Q: The target is an FHA domain-containing protein from Nocardia, possibly just one domain of it: MACSSPAPTMTAPPTIVAAAEGNSNVPPVEESANRTAWVAIVTADREFYERVRARKGPDADRVEFPDYYPQRRIGLQGTDFLIGKRSVSQGVYPDIDLGIPPVDIGVSRSHARIHLDGDTVTVTDLGSTNGTSLNGSDDLIPPHTPIPLHPDDRIHVGGWTTITVTRGAPGDG

The starting design is a 67-residue minibinder: QPISPENQRRIRALKKTLRELEEATRELEKVSKRADTEEGFLEALDIIQYIFHFIYFIFQIIKALLQ

Modelled complex:
């Protein structure tokens, strides 16, 4: 079903090969795609948290907004990135792990997936319990449906977590 | 001098994280008694990695308090 992450994601920049005329001469390699990588910025989003609480009312889960959350900046190297919580028994190993402290208990183990294809970014909700919404909307995106994103679009998951997908310098951090 | 509101939140996060670390350590102890099976062993490793994440988060909070 949801497949595990692809084979190891290697991020080491390639060593530029000195031009050797004998080997199928290659034009200088272009690095336009290497200059601005995609990054995910993960934050605790109080505006989203307040919308979730307003919708669920006093009977909602006892989800507390974290007292301290250093934002996380995760370089997106590769094509597919699972948003979720690590689970040994189910073999789930997310690239954006929201089961590390402070934990958002409203996030599903296999919650959503980001797919990168060149300059194209999509997010797909994987049938999460609490759904996925975008850019401050109260509407959940339909599950199992790739939704195109633009730089700086915000993905809301769980009780308070927002993931902003943007262009940024690689290796930050 | 009184502790700033921001540092008060950091101290609350630290206290909560230390309690959660203690709970994770107790869970590791329980699971380690069953680590003779492959499933139990993998569960123990998962808890150990989880504990390292709590320790790392504690250091982040302390670093923030010292600024």
């Amino acid at each position: 079903m949801a497949c595990s992450s692809p084979a190891p994601t290697m991020t080491a920049p390639p060593t530029i090969v000195a031009a050797a005329e004998g080997n199928s001469n290659v034009p200088p390699v272009e690095e336009s795609a290497n200059r601005t990588a995609w990054v995910a910025i993960v934050t605790a989003d109080r505006e989203f948290y307040e919308r979730v609480r307003a919708r669920k009312g006093p009977d909602a889960d006892r989800v507390e907004f974290p007292d301290y959350y250093p934002q996380r900046r995760i370089g997106l190297q590769g094509t597919d990135f699972l948003i979720g919580k690590r689970s040994v028994s189910q073999g789930v190993y997310p690239d954006i792990d929201l089961g590390i402290p402070p934990v958002d208990i409203g996030v599903s183990r296999s919650h959503a997936r980001i797919h990168l294809d060149g300059d194209t970014v999509t997010v797909t909700d994987l049938g999460s319990t609490n759904g996925t919404s975008l850019n401050g909307s109260d509407d959940l995106i339909p599950p199992h449906t790739p939704i195109p994103l633009h730089p700086d679009d915000r993905i809301h998951v769980g009780g308070w977590t927002t993931i902003t997908v943007t262009r940024g310098a690689p290796g930050d951090g | 001098q009184p502790i700033s509101p921001e540092n008060q939140r950091r101290i609350r996060a630290l206290k909560k994280t230390l309690r959660e670390l203690e709970e994770a350590t107790r869970e590791l102890e329980k699971v380690s008694k069953r680590a003779d099976t492959e499933e139990g062993f993998l569960e123990a490793l998962d808890i150990i990695q989880y504990i390292f994440h709590f320790i790392y988060f504690i250091f982040q909070i302390i670093k923030a308090l010292l600024q």

Where do they meet?

A: Mostly on target loops. The binder's first helix lies by the target's Asp67 and Tyr68, while its second runs from Arg86 and Val88, past Ile100, Pro101 and Pro102, to Tyr68 and Pro70. All structures and binding changes here are computational predictions, not observations.

Q: Each variant is compared with the best design so far, the parent sequence. Do isoleucine in place of Arg9 and leucine in place of Phe57 leave binding better or worse?

A: Far worse, as predicted. In the parent, Arg9 rests against the target's Asp67, and Phe57 against Tyr68, Pro70, Pro101 and Pro102. The variant has no reliable placement. Aromatic rings suit proline surfaces, so losing one may hurt, but either edit could be responsible.

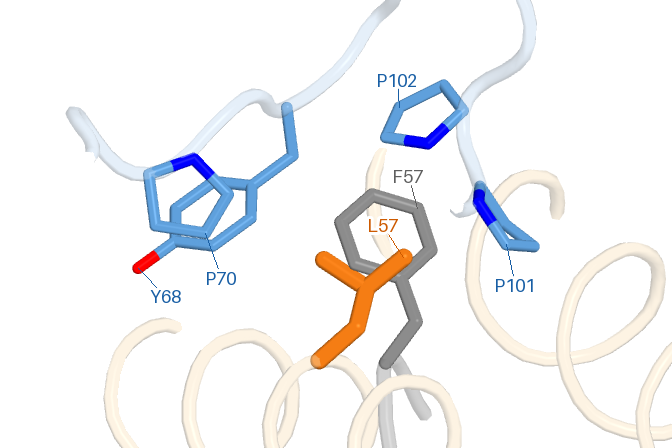
Leucine in place of Phe57 by target Tyr68, Pro70, Pro101 and Pro102, with the old side chain gray, the new orange and target residues blue. Here and below, any dashes link polar atoms that lie close in one sampled model; the text follows the consensus of the predictions, so the two can differ.

Q: Would alanine in place of Ile61 and tyrosine in place of Ala64 be an upgrade?

A: No, a large predicted downgrade. Both original residues touch the target's Tyr68, and the variant finds no convincing fit. One edit may leave a gap while the other crowds that ring.

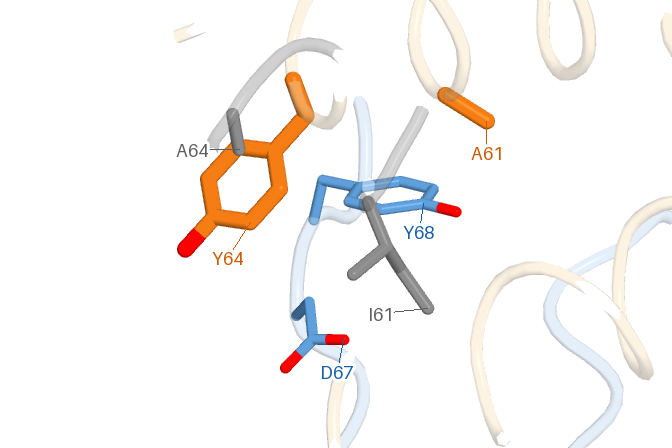
Alanine in place of Ile61 and tyrosine in place of Ala64, near target Asp67 and Tyr68.

Q: What do leucine in place of Asp46 and valine in place of Ile61 do?

A: Predicted binding becomes weaker, with the pose uncertain. Leucine cannot keep Asp46's salt bridge to the target's Arg86, and valine offers Tyr68 less surface. Either loss could matter.

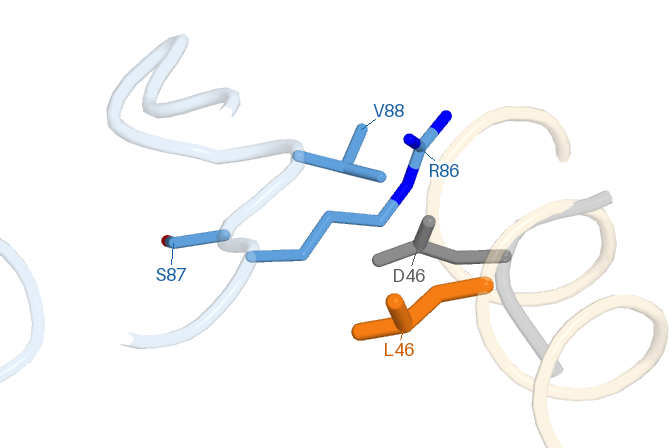
Leucine in place of Asp46, overlaid on the parent pose by target Arg86, Ser87 and Val88.

Q: Is binding diminished with serine in place of Arg12 and valine in place of Phe57?

A: Yes, greatly, in the model, and no clear pose emerges. Serine cannot form Arg12's salt bridge with the target's Asp67, and valine probably cannot span Tyr68 and the prolines.

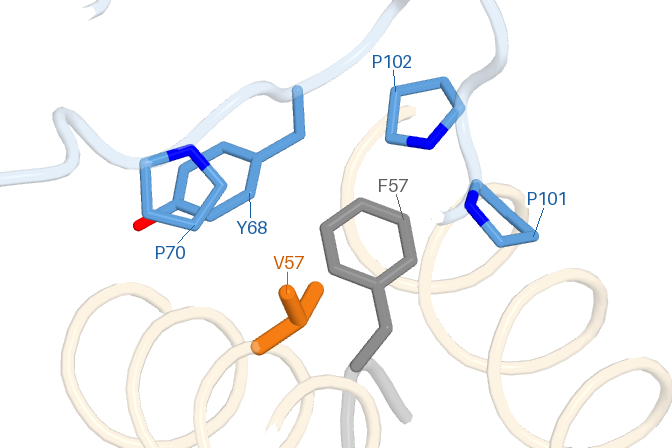
Valine in place of Phe57 by target Tyr68, Pro70, Pro101 and Pro102.

Q: Would leucine in place of Ala13 and glycine in place of Lys16 improve our hit?

A: No, a major predicted setback. Ala13 only grazes the target's Asp67 and Tyr68, and Lys16 its Glu64, so those contacts explain little. The variant's placement is unresolved; leucine might crowd the site, or glycine loosen the helix.

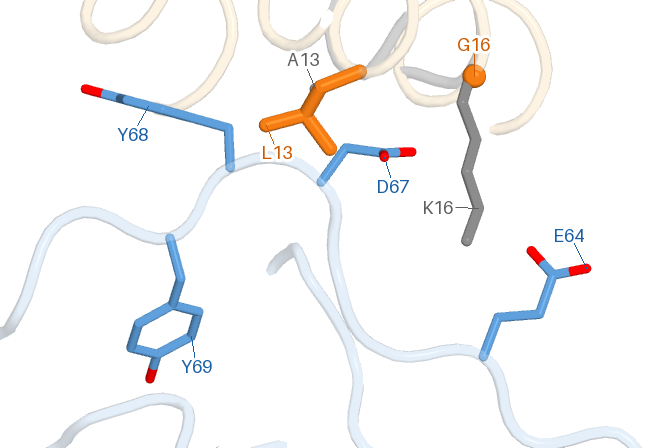
Leucine in place of Ala13 and glycine in place of Lys16, overlaid on the parent pose by target Glu64, Asp67 and Tyr68.

Q: Is binding better with valine in place of Leu42 and isoleucine in place of Phe57?

A: It is predicted to be much worse, with no dependable pose. Leu42 merely brushes the target's Val88, so suspicion falls on losing Phe57's ring, though no variant changes that alone.

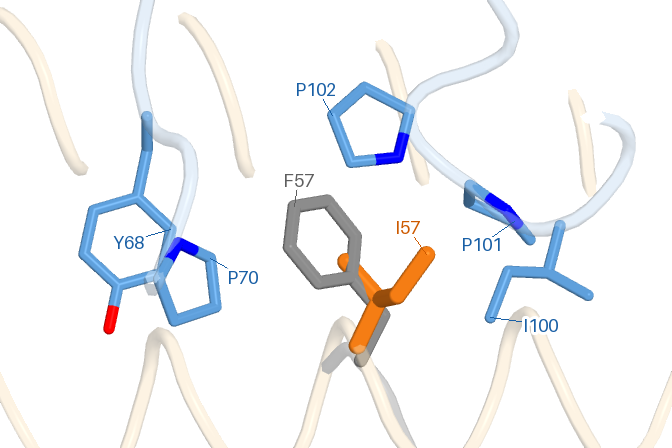
Isoleucine in place of Phe57, overlaid on the parent pose by target Tyr68, Pro70, Pro101 and Pro102.

Q: Do asparagine in place of His53 and tyrosine in place of Phe57 leave binding better or worse?

A: Better, by prediction, and this becomes the parent sequence. Tyr57 keeps a ring against the target's Tyr68, Pro101 and Pro102, and adds a hydrogen bond to Tyr68's backbone. Position 53 moves from target Ile100 to Pro101. The binder's Lys16 gains a salt bridge to Glu64, Leu42 meets Ser89, and Asp46 trades its Arg86 salt bridge for a hydrogen bond to Ser87. Tyrosine's hydroxyl plausibly helps, but the edits cannot be separated.

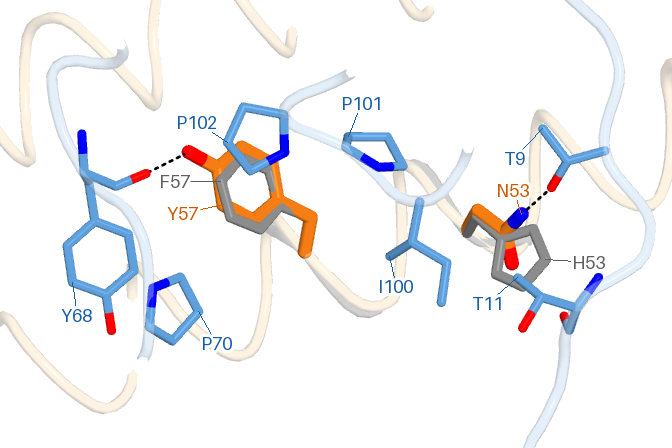
Asparagine in place of His53 and tyrosine in place of Phe57, with the old binder overlaid on the new pose, by target Tyr68, Ile100, Pro101 and Pro102.

Q: Would glutamate in place of Arg10 and asparagine in place of Asp46 be an upgrade?

A: No, a steep predicted downgrade, without a trustworthy pose. Arg10 lies against the target's Tyr68, and Asp46 hydrogen-bonds to Ser87, Ser89 and the backbone of Val88 and Ser89. Asparagine may accept those bonds less well, and glutamate near the target's Asp67 may be repelled.

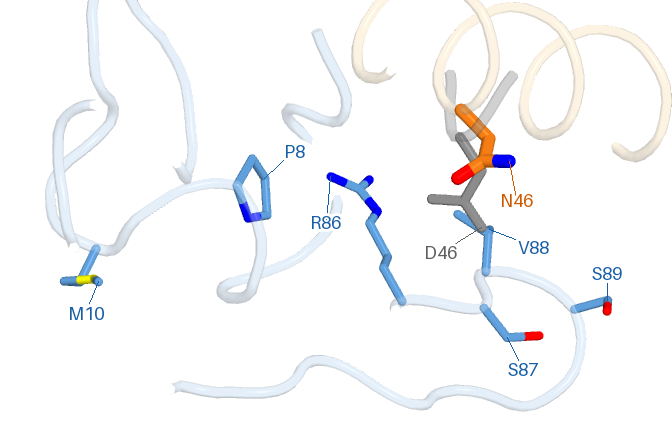
Asparagine in place of Asp46 by target Arg86, Ser87, Val88 and Ser89.

Q: What follows from aspartate in place of Asn53 and alanine in place of Tyr57?

A: Binding is expected to weaken. Asp53 stays on the target's Pro101 and gains a salt bridge to Arg86, but Ala57 loses the tyrosine's contacts. The binder shifts, bringing its Leu45 onto target Val88. The new contacts apparently cannot replace the ring.

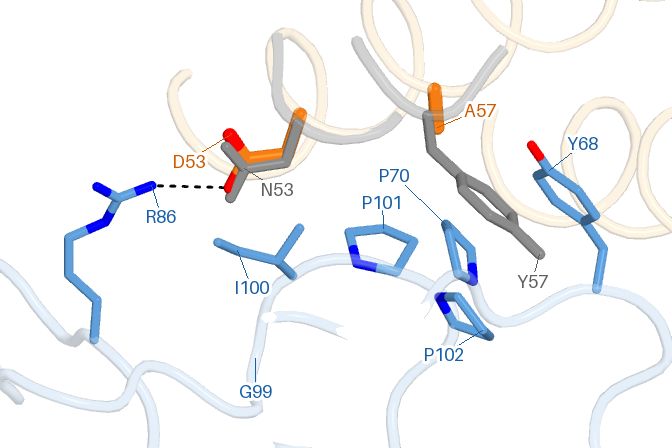
Aspartate in place of Asn53 and alanine in place of Tyr57, by target Tyr68, Arg86 and Pro101.

Q: Is binding diminished with glutamine in place of Glu39?

A: No, the model has it enhanced, and the edit is kept. Glu39 has no lasting target contact, while Gln39 just reaches the target's Ser89 in a shifted pose. Removing a negative charge may help; that faint contact hardly explains the gain.

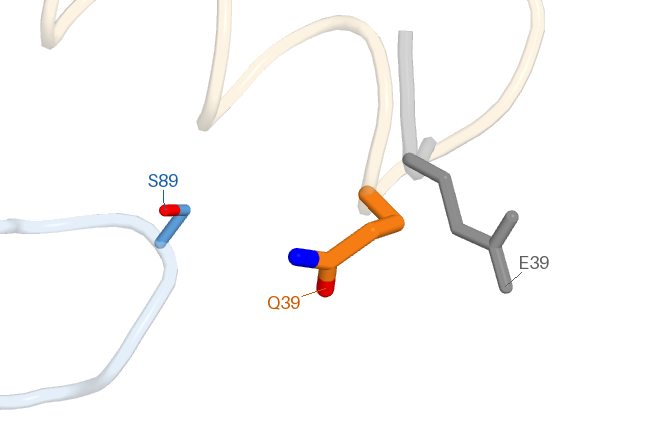
Glutamine in place of Glu39 near target Ser89.

Q: Would glutamine in place of Lys16 and methionine in place of Gln49 improve our hit?

A: No, a severe predicted setback, and the pose is in doubt. The edits remove Lys16's salt bridge to the target's Glu64 and Gln49's hydrogen bond to Arg86, so either could be the cause.

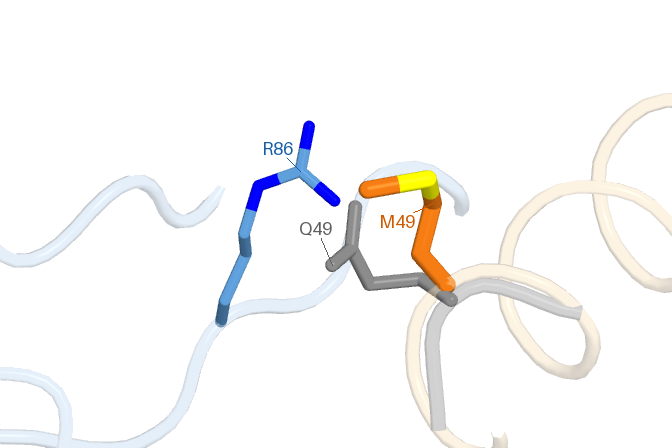
Methionine in place of Gln49, overlaid on the parent pose by target Arg86.

Q: Is binding better with arginine in place of Gln39 and arginine in place of Ala64?

A: It is computed to be far worse. The binder sits differently: Arg39 leaves the target's Ser89 for Phe81, the backbone of Gln77 and Asp80, and a salt bridge with Asp95. Arg64 lacks alanine's contact with target Tyr68, perhaps being too bulky there.

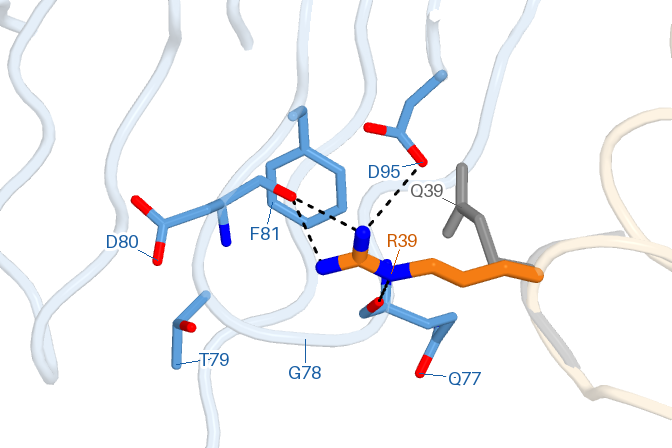
Arginine in place of Gln39, with the old binder overlaid on the new pose, by target Gln77, Asp80, Phe81 and Asp95.

Q: Do phenylalanine in place of Ala13 and glycine in place of Asp46 leave binding better or worse?

A: Much worse in the prediction, with no settled placement. Glycine gives up Asp46's hydrogen bonds along the target's Ser87 to Ser89, and phenylalanine may not fit where alanine skims Asp67 and Tyr68.

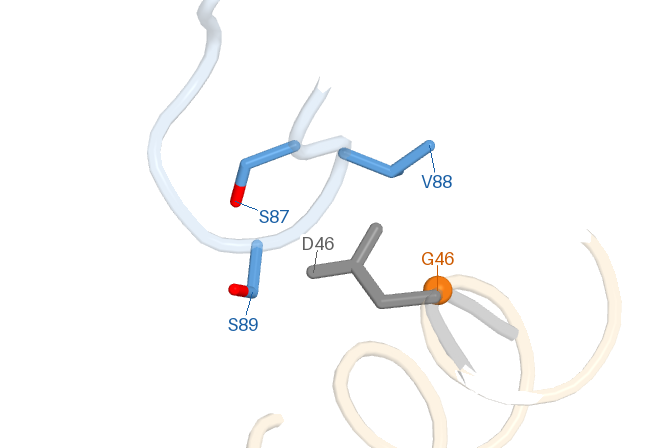
Glycine in place of Asp46, overlaid on the parent pose by target Ser87, Val88 and Ser89.

Q: Would arginine in place of Leu42 and leucine in place of Ala64 be an upgrade?

A: No, a large modelled downgrade. Arg42 loses leucine's contact with the target's Ser89. Leu64 still meets target Tyr68, but in a different pose, so added bulk at either position may displace the binder.

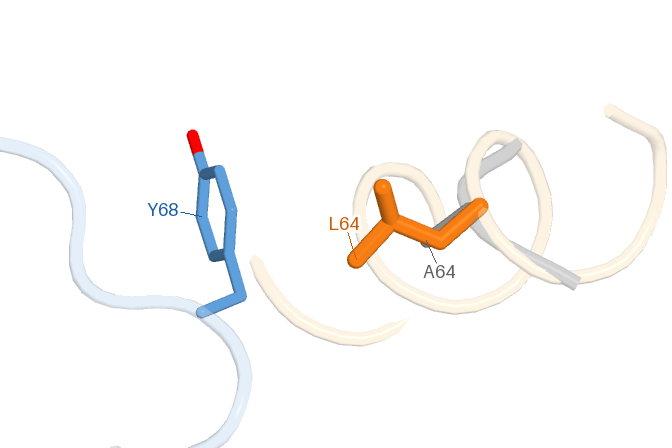
Leucine in place of Ala64, with the old binder overlaid on the new pose, by target Tyr68.

Q: What do isoleucine in place of Gln49 and isoleucine in place of Tyr56 do?

A: Predicted binding becomes stronger, and both edits carry forward. The pose shifts, and Ile49 only brushes the target's Arg86 and Val88, so Gln49's hydrogen bond to Arg86 seems dispensable. Position 56 makes no steady target contact before or after. The contacts leave the gain unexplained.

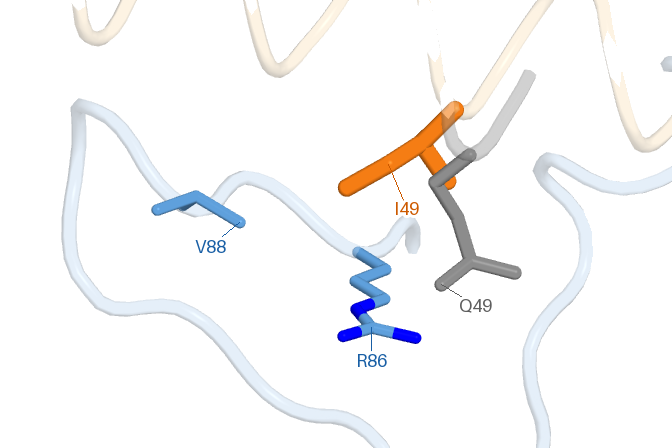
Isoleucine in place of Gln49 by target Arg86 and Val88.

Q: Is binding diminished with tyrosine in place of Arg34 and leucine in place of Phe54?

A: No, it is predicted to be enhanced, and both are kept. Position 34 has no steady target contact either way. Leu54 stays against the target's Pro101, and the binder's Tyr50 now joins it. The smaller leucine may make room, though neither edit is isolated.

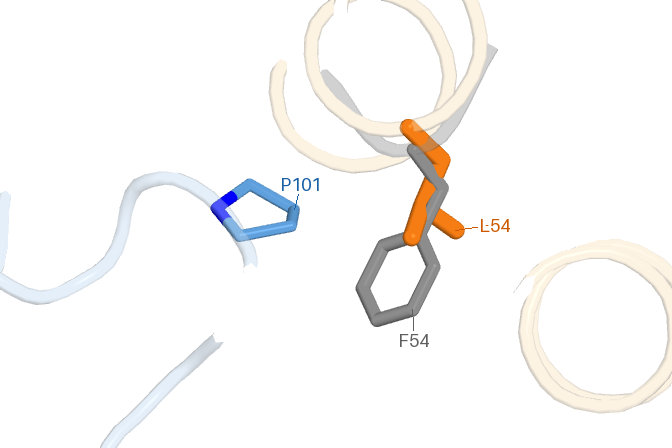
Leucine in place of Phe54 by target Pro101.

Q: Which design is best overall?

A: That last variant, predicted to bind far better than the start, with a confidently modelled interface: QPISPENQRRIRALKKTLRELEEATRELEKVSKYADTEQGFLEALDIIIYIFNLIIYIFQIIKALLQ

It carries Tyr34, Gln39, Ile49, Asn53, Leu54, Ile56 and Tyr57.

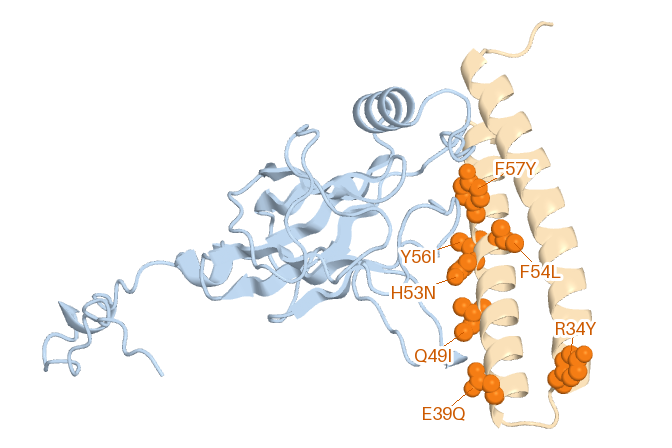
The final complex, with the target pale blue, the binder pale orange and changed side chains as orange spheres.

Q: What does this target want from a binder?

A: The predictions favor an aromatic ring at binder position 57, with tyrosine lying against the target's Tyr68, Pro101 and Pro102 and bonding to Tyr68's backbone. The binder's Tyr50, Asn53 and Leu54 cover Pro101, while Ile61 and a small Ala64 flank Tyr68. Positive Arg12 and Lys16 pair with the target's Asp67 and Glu64. At the other end, the binder's Asp46 accepts hydrogen bonds along target Ser87 to Ser89, with Leu42 alongside and neutral glutamine preferred to glutamate at 39.

They disfavor aliphatic residues at 57, replacing Asp46, removing the charges at 12 and 16, shrinking Ile61, and adding bulk at 13 or 64. Each of those warnings rests on paired edits, so no single position's share is certain.